The target is the tRNA-binding domain of the phenylalanine--tRNA ligase beta subunit from Rickettsia bellii.

Target sequence: AADLQKFEVAYIVSTKPHPSADKLKICEVETKNGNLQIVCGASNARAGIKVVLANIGVEIPNGKFKIKESNIRGEKSCGMLCSEEELFLASESEGIIELPEDAVVGEPFT

Starting minibinder: NERVEAANSVFQFIMQYYGGKARSAMYKLLRKKLDEVKAEEEAEKVVSEYIEEMNKILDELEGDDKDDYKKLLQDNKDDIVEFFKEEYLERQ

Structure prediction before any mutation:
């Protein structure tokens, strides 16, 4: 089973369209260590939701790859907002996880 | 290892771009192919198969970007091979 304690509860403060890619949004994400810019292709990424963040260095269980700082179509991305599928919580997903309003930003996901 | 880090970037880039059933199929394929490597010397053959299967998945997708991702996979094939070798060795 995945070690979900390595994933952080975070909050999308704002989003804006990616200038070069219609499917992508540039998200300002509040984390325990301050706000990060994260590029996300999920249709449900939007301001006001709590999400599951894989910080730089975290391994995605379903793919065995580790998250690094990336440049996605010209915009920096400092992490990945996870779907249930990335964490083995479902076999398919349509978007990123939306956590309940009482989830605590900055805490481990579980 | 810079090659493994390059492979990580390729996987992250593709997986963050696609969603839904396409991303699901890509994860399933990656995990299946990682498990197929039973000796270090098999990694190159298995990665060739992985790229061929990824190209099939990409061909089923809408949008203008699939040729870019096919090129990305092919251009980084050696990095992906090193990633597969490292995962095999870590399991020993």
């Amino acid at each position: 089973a995945a070690d979900l304690q390595k994933f952080e509860v975070a909050y999308i403060v704002s989003t804006k369209p990616h200038p070069s890619a219609d499917k992508l949004k540039i998200c300002e994400v509040e984390t325990k260590n301050g706000n990060l810019q994260i590029v996300c292709g999920a249709s449900n990424a939007r301001a006001g939701i709590k999400v599951v963040l894989a910080n730089i260095g975290v391994e995605i269980p379903n793919g065995k790859f580790k998250i690094k700082e990336s440049n996605i179509r010209g915009e920096k991305s400092c992490g990945m907002l996870c779907s249930e599928e990335e964490l083995f919580l479902a076999s398919e997903s349509e978007g990123i996880i939306e956590l309940p309003e009482d989830a605590v930003v900055g805490e481990p996901f579980t | 290892n810079e090659r493994v880090e390059a492979a990580n970037s390729v996987f992250q880039f593709i997986m963050q771009y696609y969603g839904g059933k396409a991303r699901s199929a890509m994860y399933k394929l990656l995990r299946k192919k990682l498990d197929e490597v039973k000796a270090e010397e098999e990694a190159e053959k298995v990665v060739s198969e992985y790229i061929e299967e990824m190209n099939k998945i990409l061909d089923e997708l809408e949008g203008d970007d699939k040729d870019d991702y096919k090129k990305l996979l092919q251009d980084n094939k050696d990095d992906i091979v090193e990633f597969f070798k490292e995962e095999y060795l870590e399991r020993q």

Every structure and outcome here reflects a computed view of the interface rather than a laboratory measurement.

## Design 1

The binder received tryptophan in place of Phe13, which lay against target Ile72, and tyrosine in place of Asp65, which was salt-bridged to target Arg73. With these substitutions, the predicted association seemed to hold, and the starting design remained the running best. Trp13 reached both target residues, while Tyr65 hydrogen-bonded to target Lys23, perhaps offsetting the lost bridge.

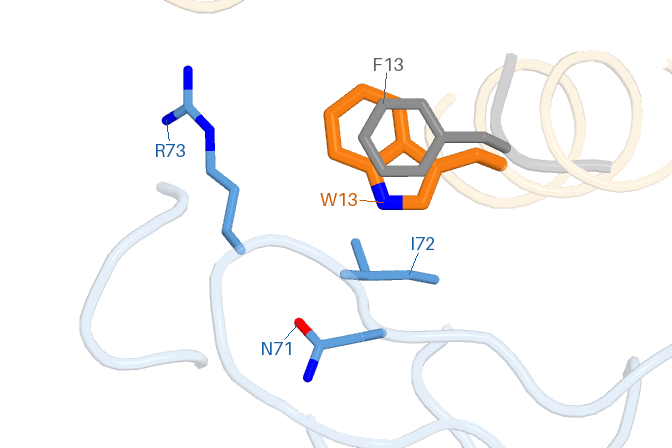
Tryptophan (orange) in place of Phe13 (gray), with target Asn71, Ile72 and Arg73 in blue. In every panel, a dashed line is a polar contact in that particular model; the text follows the consensus of the predictions, so the two can differ.

## Design 2

Aspartate went in place of Glu5, which grazed target Lys68, and methionine in place of Tyr27, which from helix 2 contacted target Ile60, Asn62, Gly63, Phe65 and Glu86. Judged against the running best, the pair conferred greatly improved predicted binding and was carried forward. Asp5 stayed peripheral, while Met27 settled against target Asn62, Phe65, Glu85 and Glu86, giving up tyrosine's hydrogen bond to Glu86. A flexible nonpolar chain may fit better here than a ring, though neither substitution was tested alone.

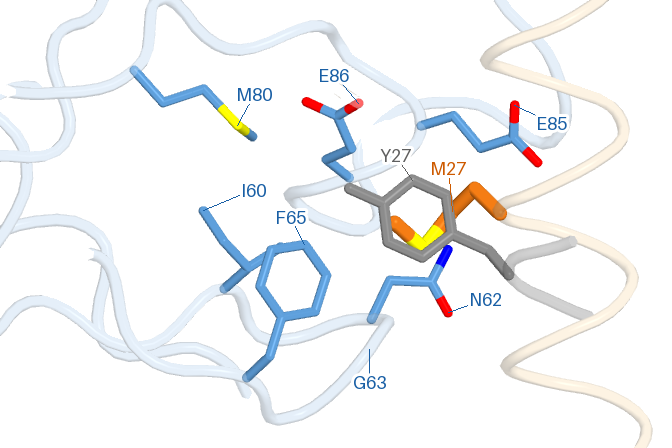
Methionine in place of Tyr27, with target Asn62, Phe65, Glu85 and Glu86.

## Design 3

Helix 2 took proline in place of Lys21, a salt-bridge partner of target Glu94, and leucine in place of Met27, beside target Phe65. As for binding, the prediction was essentially unaffected, and neither was kept. Pro21 made no lasting contact, while Leu27 retained methionine's partners except Phe65, suggesting that another aliphatic chain can serve.

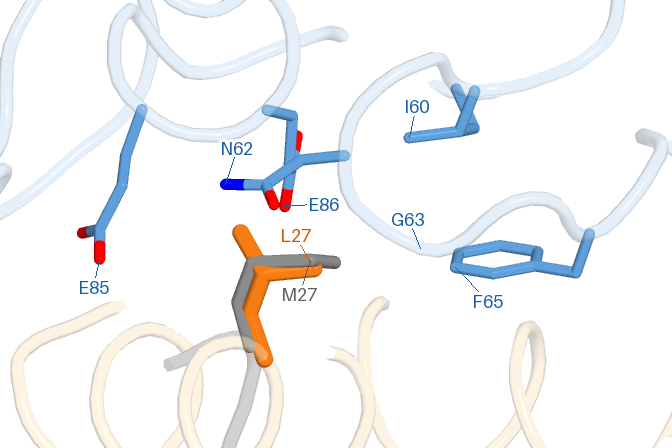
Leucine in place of Met27, with target Asn62, Phe65, Glu85 and Glu86.

## Design 4

This design had aspartate in place of Ser9, which hydrogen-bonded to target Lys68, and leucine in place of Phe83, which from helix 4 covered target Lys64 and Phe65. The modelled association seemed to deteriorate sharply, and both were dropped. Asp9 formed a salt bridge with Lys68, but Leu83 lost steady contact and binder Phe11 also left Phe65. Poorer aromatic packing is a plausible cause, although the aspartate may share the blame.

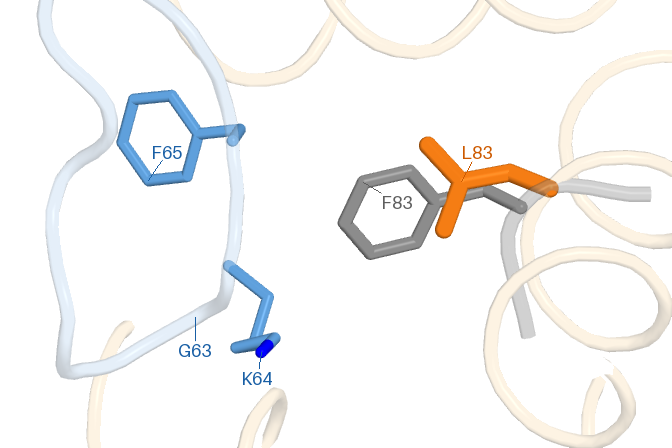
Leucine in place of Phe83, with target Gly63, Lys64 and Phe65.

## Design 5

Helix 1 received valine in place of Phe11, which rested on target Phe65. Relative to the running best, this greatly diminished predicted binding and was discarded. Val11 still touched Phe65, but binder Met15 no longer did. A beta-branched residue may sit poorly in this helix and disturb its neighbours.

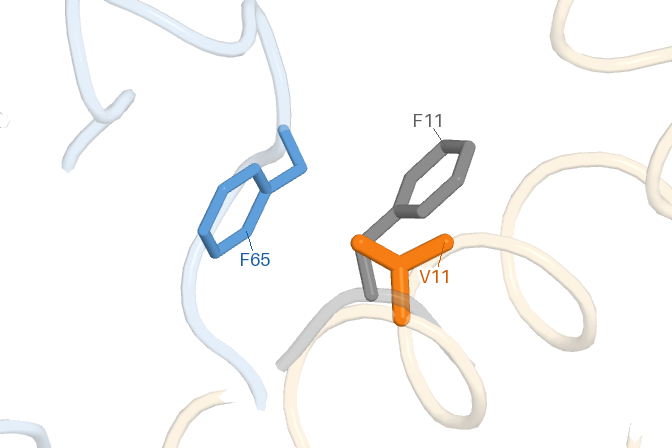
Valine in place of Phe11, with target Phe65.

## Design 6

Serine went in place of Asn8, which contacted target Phe65 and hydrogen-bonded to the backbone of target Lys66. Computed binding was little affected, so Asn8 stayed. Ser8 only brushed that segment; new salt bridges elsewhere, to target Lys68 and Lys23, may have compensated.

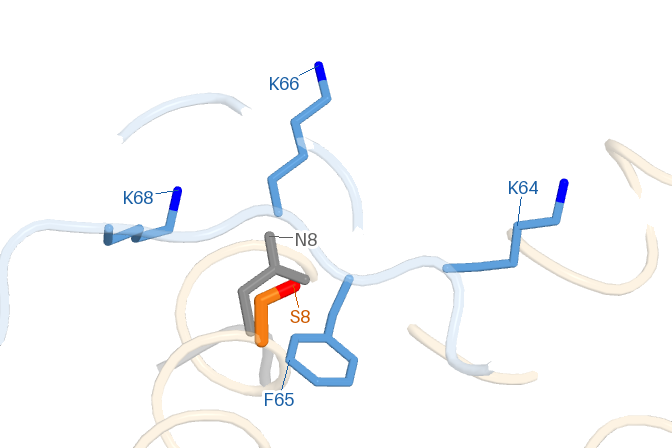
Serine in place of Asn8, with target Phe65, Lys66 and Lys68.

## Design 7

The binder took glutamine in place of Phe13, on target Ile72, and glutamate in place of Asp64, a loop residue without a stable partner. With both, the predicted association seemed to improve, giving a new running best. Gln13 merely skimmed target Asn71 and Ile72, and Glu64 stayed free. The benefit may have been indirect, since binder Gln12, Tyr17 and Lys28 gained interactions with target Ser70, Arg73 and Glu85, respectively.

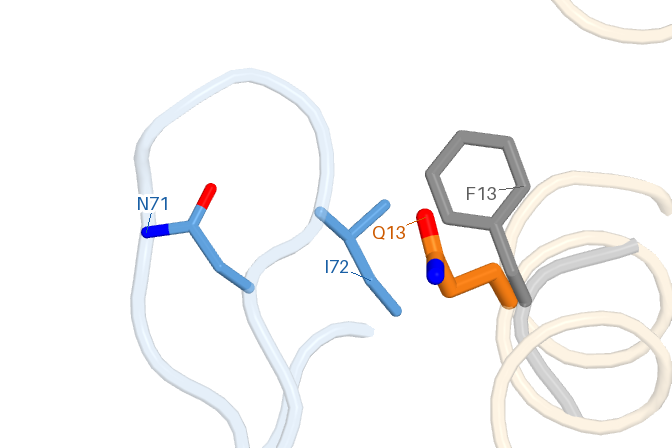
Glutamine in place of Phe13, with target Asn71 and Ile72.

## Design 8

Arginine went in place of Gly20, in a loop grazing target Ser93 and Glu94, and tyrosine in place of Phe83, on target Lys64 and Phe65. Judged against the running best, the pair conferred far weaker predicted binding and was dropped. The binder could not be placed reliably on the target, so contacts offer no explanation.

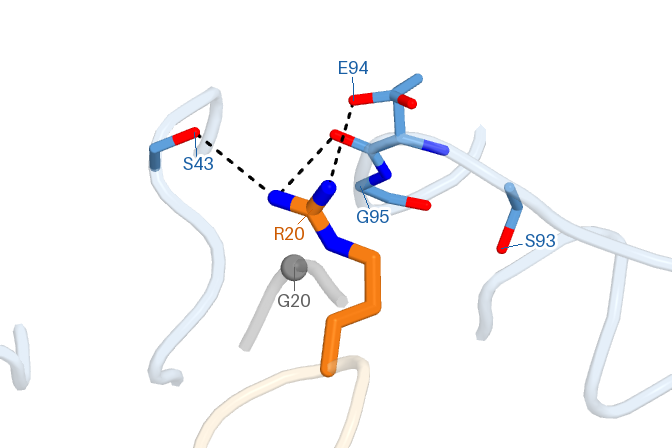
Arginine in place of Gly20, with target Ser43, Ser93 and Glu94.

## Design 9

Serine went in place of Gln16, which touched target Ile72 and Met80 and hydrogen-bonded to target Val39, Gly41, Ser77 and Gly79. With it came glutamate in place of Asp5, near target Lys68; aspartate in place of the binder's unengaged Gly63; and valine in place of Glu87, against target Lys64. Predicted binding improved, and all four were carried forward. Ser16 kept only Ile72 and the backbone bond to Gly41, so glutamine's wider network was apparently dispensable. Contacts at the other three positions were unchanged, and no single substitution can be credited.

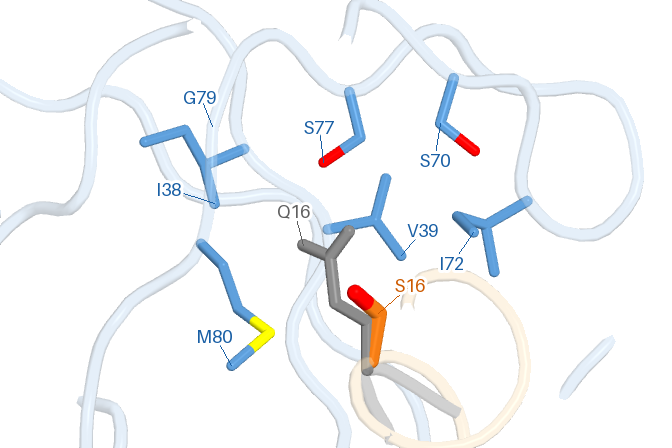
Serine in place of Gln16, with target Val39, Ile72, Ser77 and Met80.

## Design 10

Next came asparagine in place of Phe11, on target Phe65, and valine in place of Tyr69, which brushed target Ile72 and Arg73. The modelled association seemed to hold, and neither was adopted. Asn11 still met Phe65. Unless Val69 compensated, this suggests that valine's trouble at position 11 was its shape more than the missing ring.

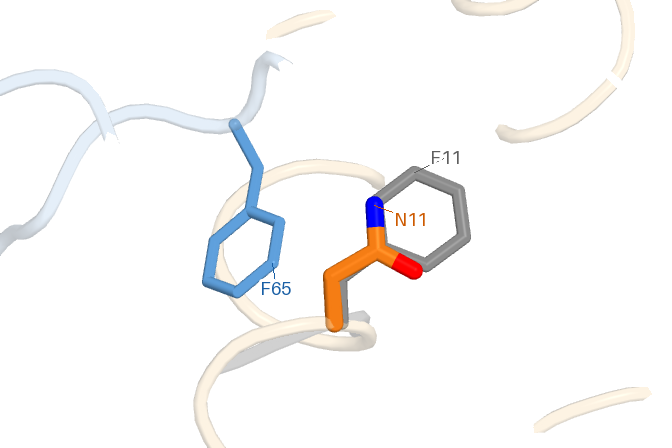
Asparagine in place of Phe11, with target Phe65.

## Design 11

Glutamine went in place of Asn8, beside target Phe65 and Lys66, and tyrosine in place of Asp68, salt-bridged to target Arg73. Against the running best, they conferred no appreciable change in predicted binding and were not kept. Gln8 preserved the hydrogen bond to the Lys66 backbone, and Tyr68 leaned on Arg73, perhaps replacing charge attraction with packing.

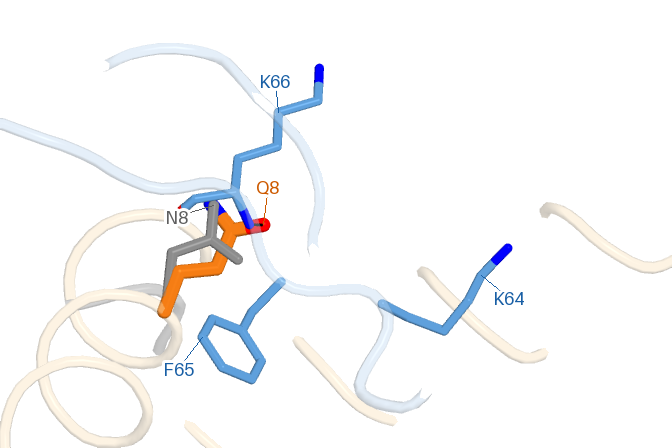
Glutamine in place of Asn8, with target Lys64, Phe65 and Lys66.

## Design 12

Helix 2 took serine in place of Leu30, which covered target Gly63 and Phe65. Computed binding suffered, and leucine stayed. Ser30 made no persistent contact, probably being too short and polar to cover this patch.

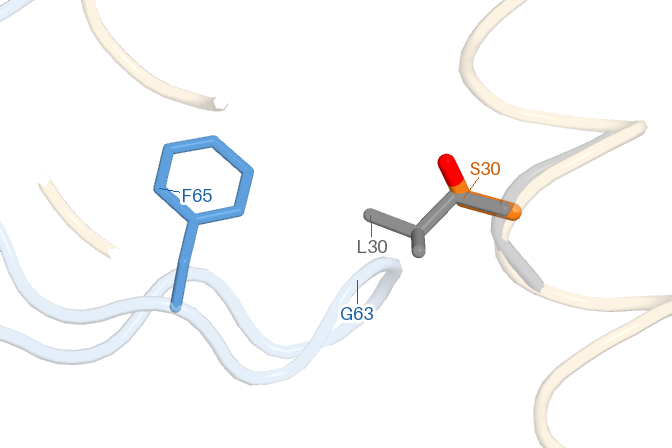
Serine in place of Leu30, with target Gly63 and Phe65.

## Design 13

Alanine went in place of Asn8, beside target Phe65 and Lys66. Lysine went in place of Arg3, which had no steady partner; Leu34, on target Lys64; and Glu64, grazing target Ser20. With these, the predicted association seemed to deteriorate, and none was retained. Binder Lys3 stayed free and binder Lys64 bonded to the Ser20 backbone, but Ala8 lost the bond to Lys66, and Lys34 brought positive charge beside target Lys64. That repulsion may have contributed, though it was not isolated.

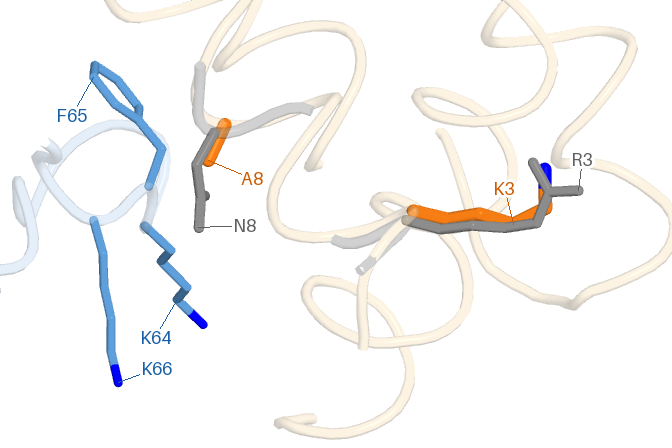
Alanine in place of Asn8 and lysine in place of Arg3, with target Lys64, Phe65 and Lys66.

## Design 14

The binder received phenylalanine in place of Ser16, which contacted target Gly41 and Ile72. Judged against the running best, this conferred greatly diminished predicted binding and was discarded. Phe16 kept those contacts and added target Ser77, Gly79 and Met80. A site that accepted serine and glutamine may be crowded by a rigid ring that cannot satisfy its polar groups.

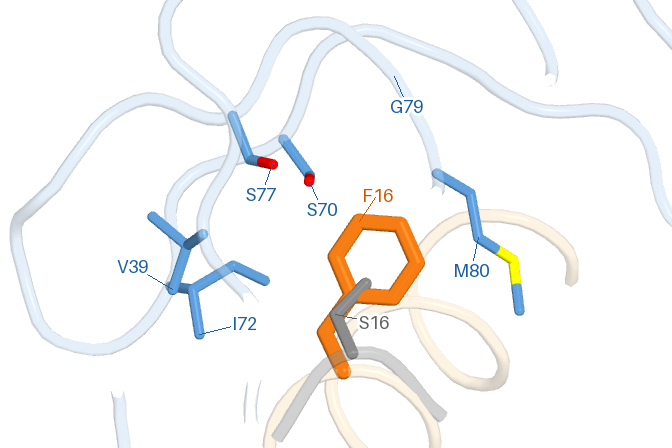
Phenylalanine in place of Ser16, with target Ile72, Ser77, Gly79 and Met80.

## Design 15

Helix 4 took tryptophan in place of Asp65, salt-bridged to target Arg73. Modelled binding suffered slightly, so aspartate stayed. Trp65 lay against Arg73 without the charge pairing, and binder Ser24 and Lys28 lost polar links to target Glu85. Since tyrosine was tolerated here in design 1, the bridge probably contributes only modestly.

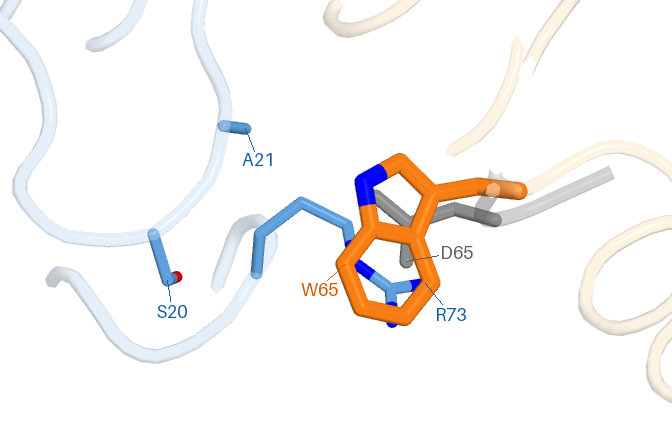
Tryptophan in place of Asp65, with target Ser20, Ala21 and Arg73.

## Design 16

Arginine went in place of Leu30, on target Gly63 and Phe65, and glutamine in place of Arg31, on target Asn62. With this pair, the predicted association seemed to deteriorate severely, and both were dropped. Arg30 hydrogen-bonded to the target backbone at Gly63 and Lys64 but left Phe65, while Gln31 scarcely reached the target. As with serine, lost nonpolar cover at position 30 is a likely factor, though removing Arg31 may also have mattered.

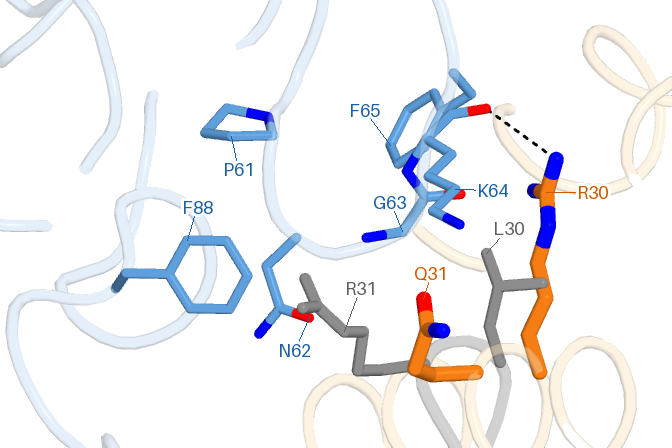
Arginine in place of Leu30 and glutamine in place of Arg31, with target Asn62, Gly63, Lys64 and Phe65.

## Design 17

Helix 3 received aspartate in place of Glu42, which had no stable contact with the target. Compared with the running best, this conferred slightly improved predicted binding and was kept. Asp42 also lay off the interface, so the contacts do not explain the gain.

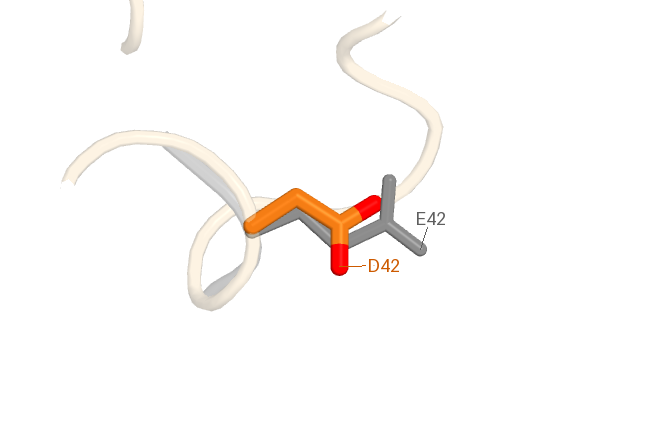
Aspartate in place of Glu42, with no target residue near enough to draw.

## What the target wants

Design 17 was the best overall, with predicted binding far better than the start and a confidently modelled interface. It differed from the start in carrying Gln13, Ser16, Met27, Asp42, Asp63, Glu64 and Val87.

Final sequence: NERVEAANSVFQQIMSYYGGKARSAMMKLLRKKLDEVKAEEDAEKVVSEYIEEMNKILDELEDEDKDDYKKLLQDNKDDIVEFFKEVYLERQ

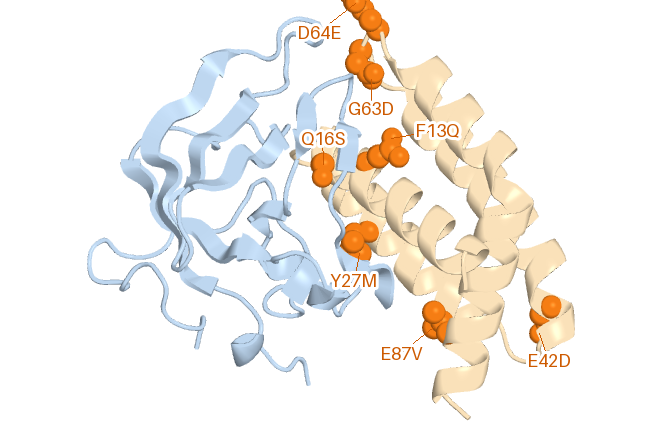
The final complex, with the target pale blue, the binder pale orange and side chains that differ from the start as orange spheres.

The predictions favor a largely nonpolar collar around target Gly63, Lys64 and Phe65, supplied by binder Phe11, Met15, Met27, Leu30, Leu34 and Phe83. The case for leucine at 30 is the most direct; those for an aliphatic chain at 27 and phenylalanine at 83 rest on combined substitutions. Along helix 1, they favor a small or flexible polar residue at 16 and accept glutamine at 13 and asparagine, glutamine or serine at 8. Complementary charges border this core, with binder Lys21, Arg23 and Lys28 facing target Glu94, Glu86 and Glu85, and binder Asp65 and Asp68 facing target Arg73.

The predictions disfavor valine at 11, phenylalanine at 16 and polar residues at 30, and, less certainly, arginine at 20 or lysine at 34. Around this target, they appear to reward side chains that fit their sites more than side chains that simply touch more of the surface.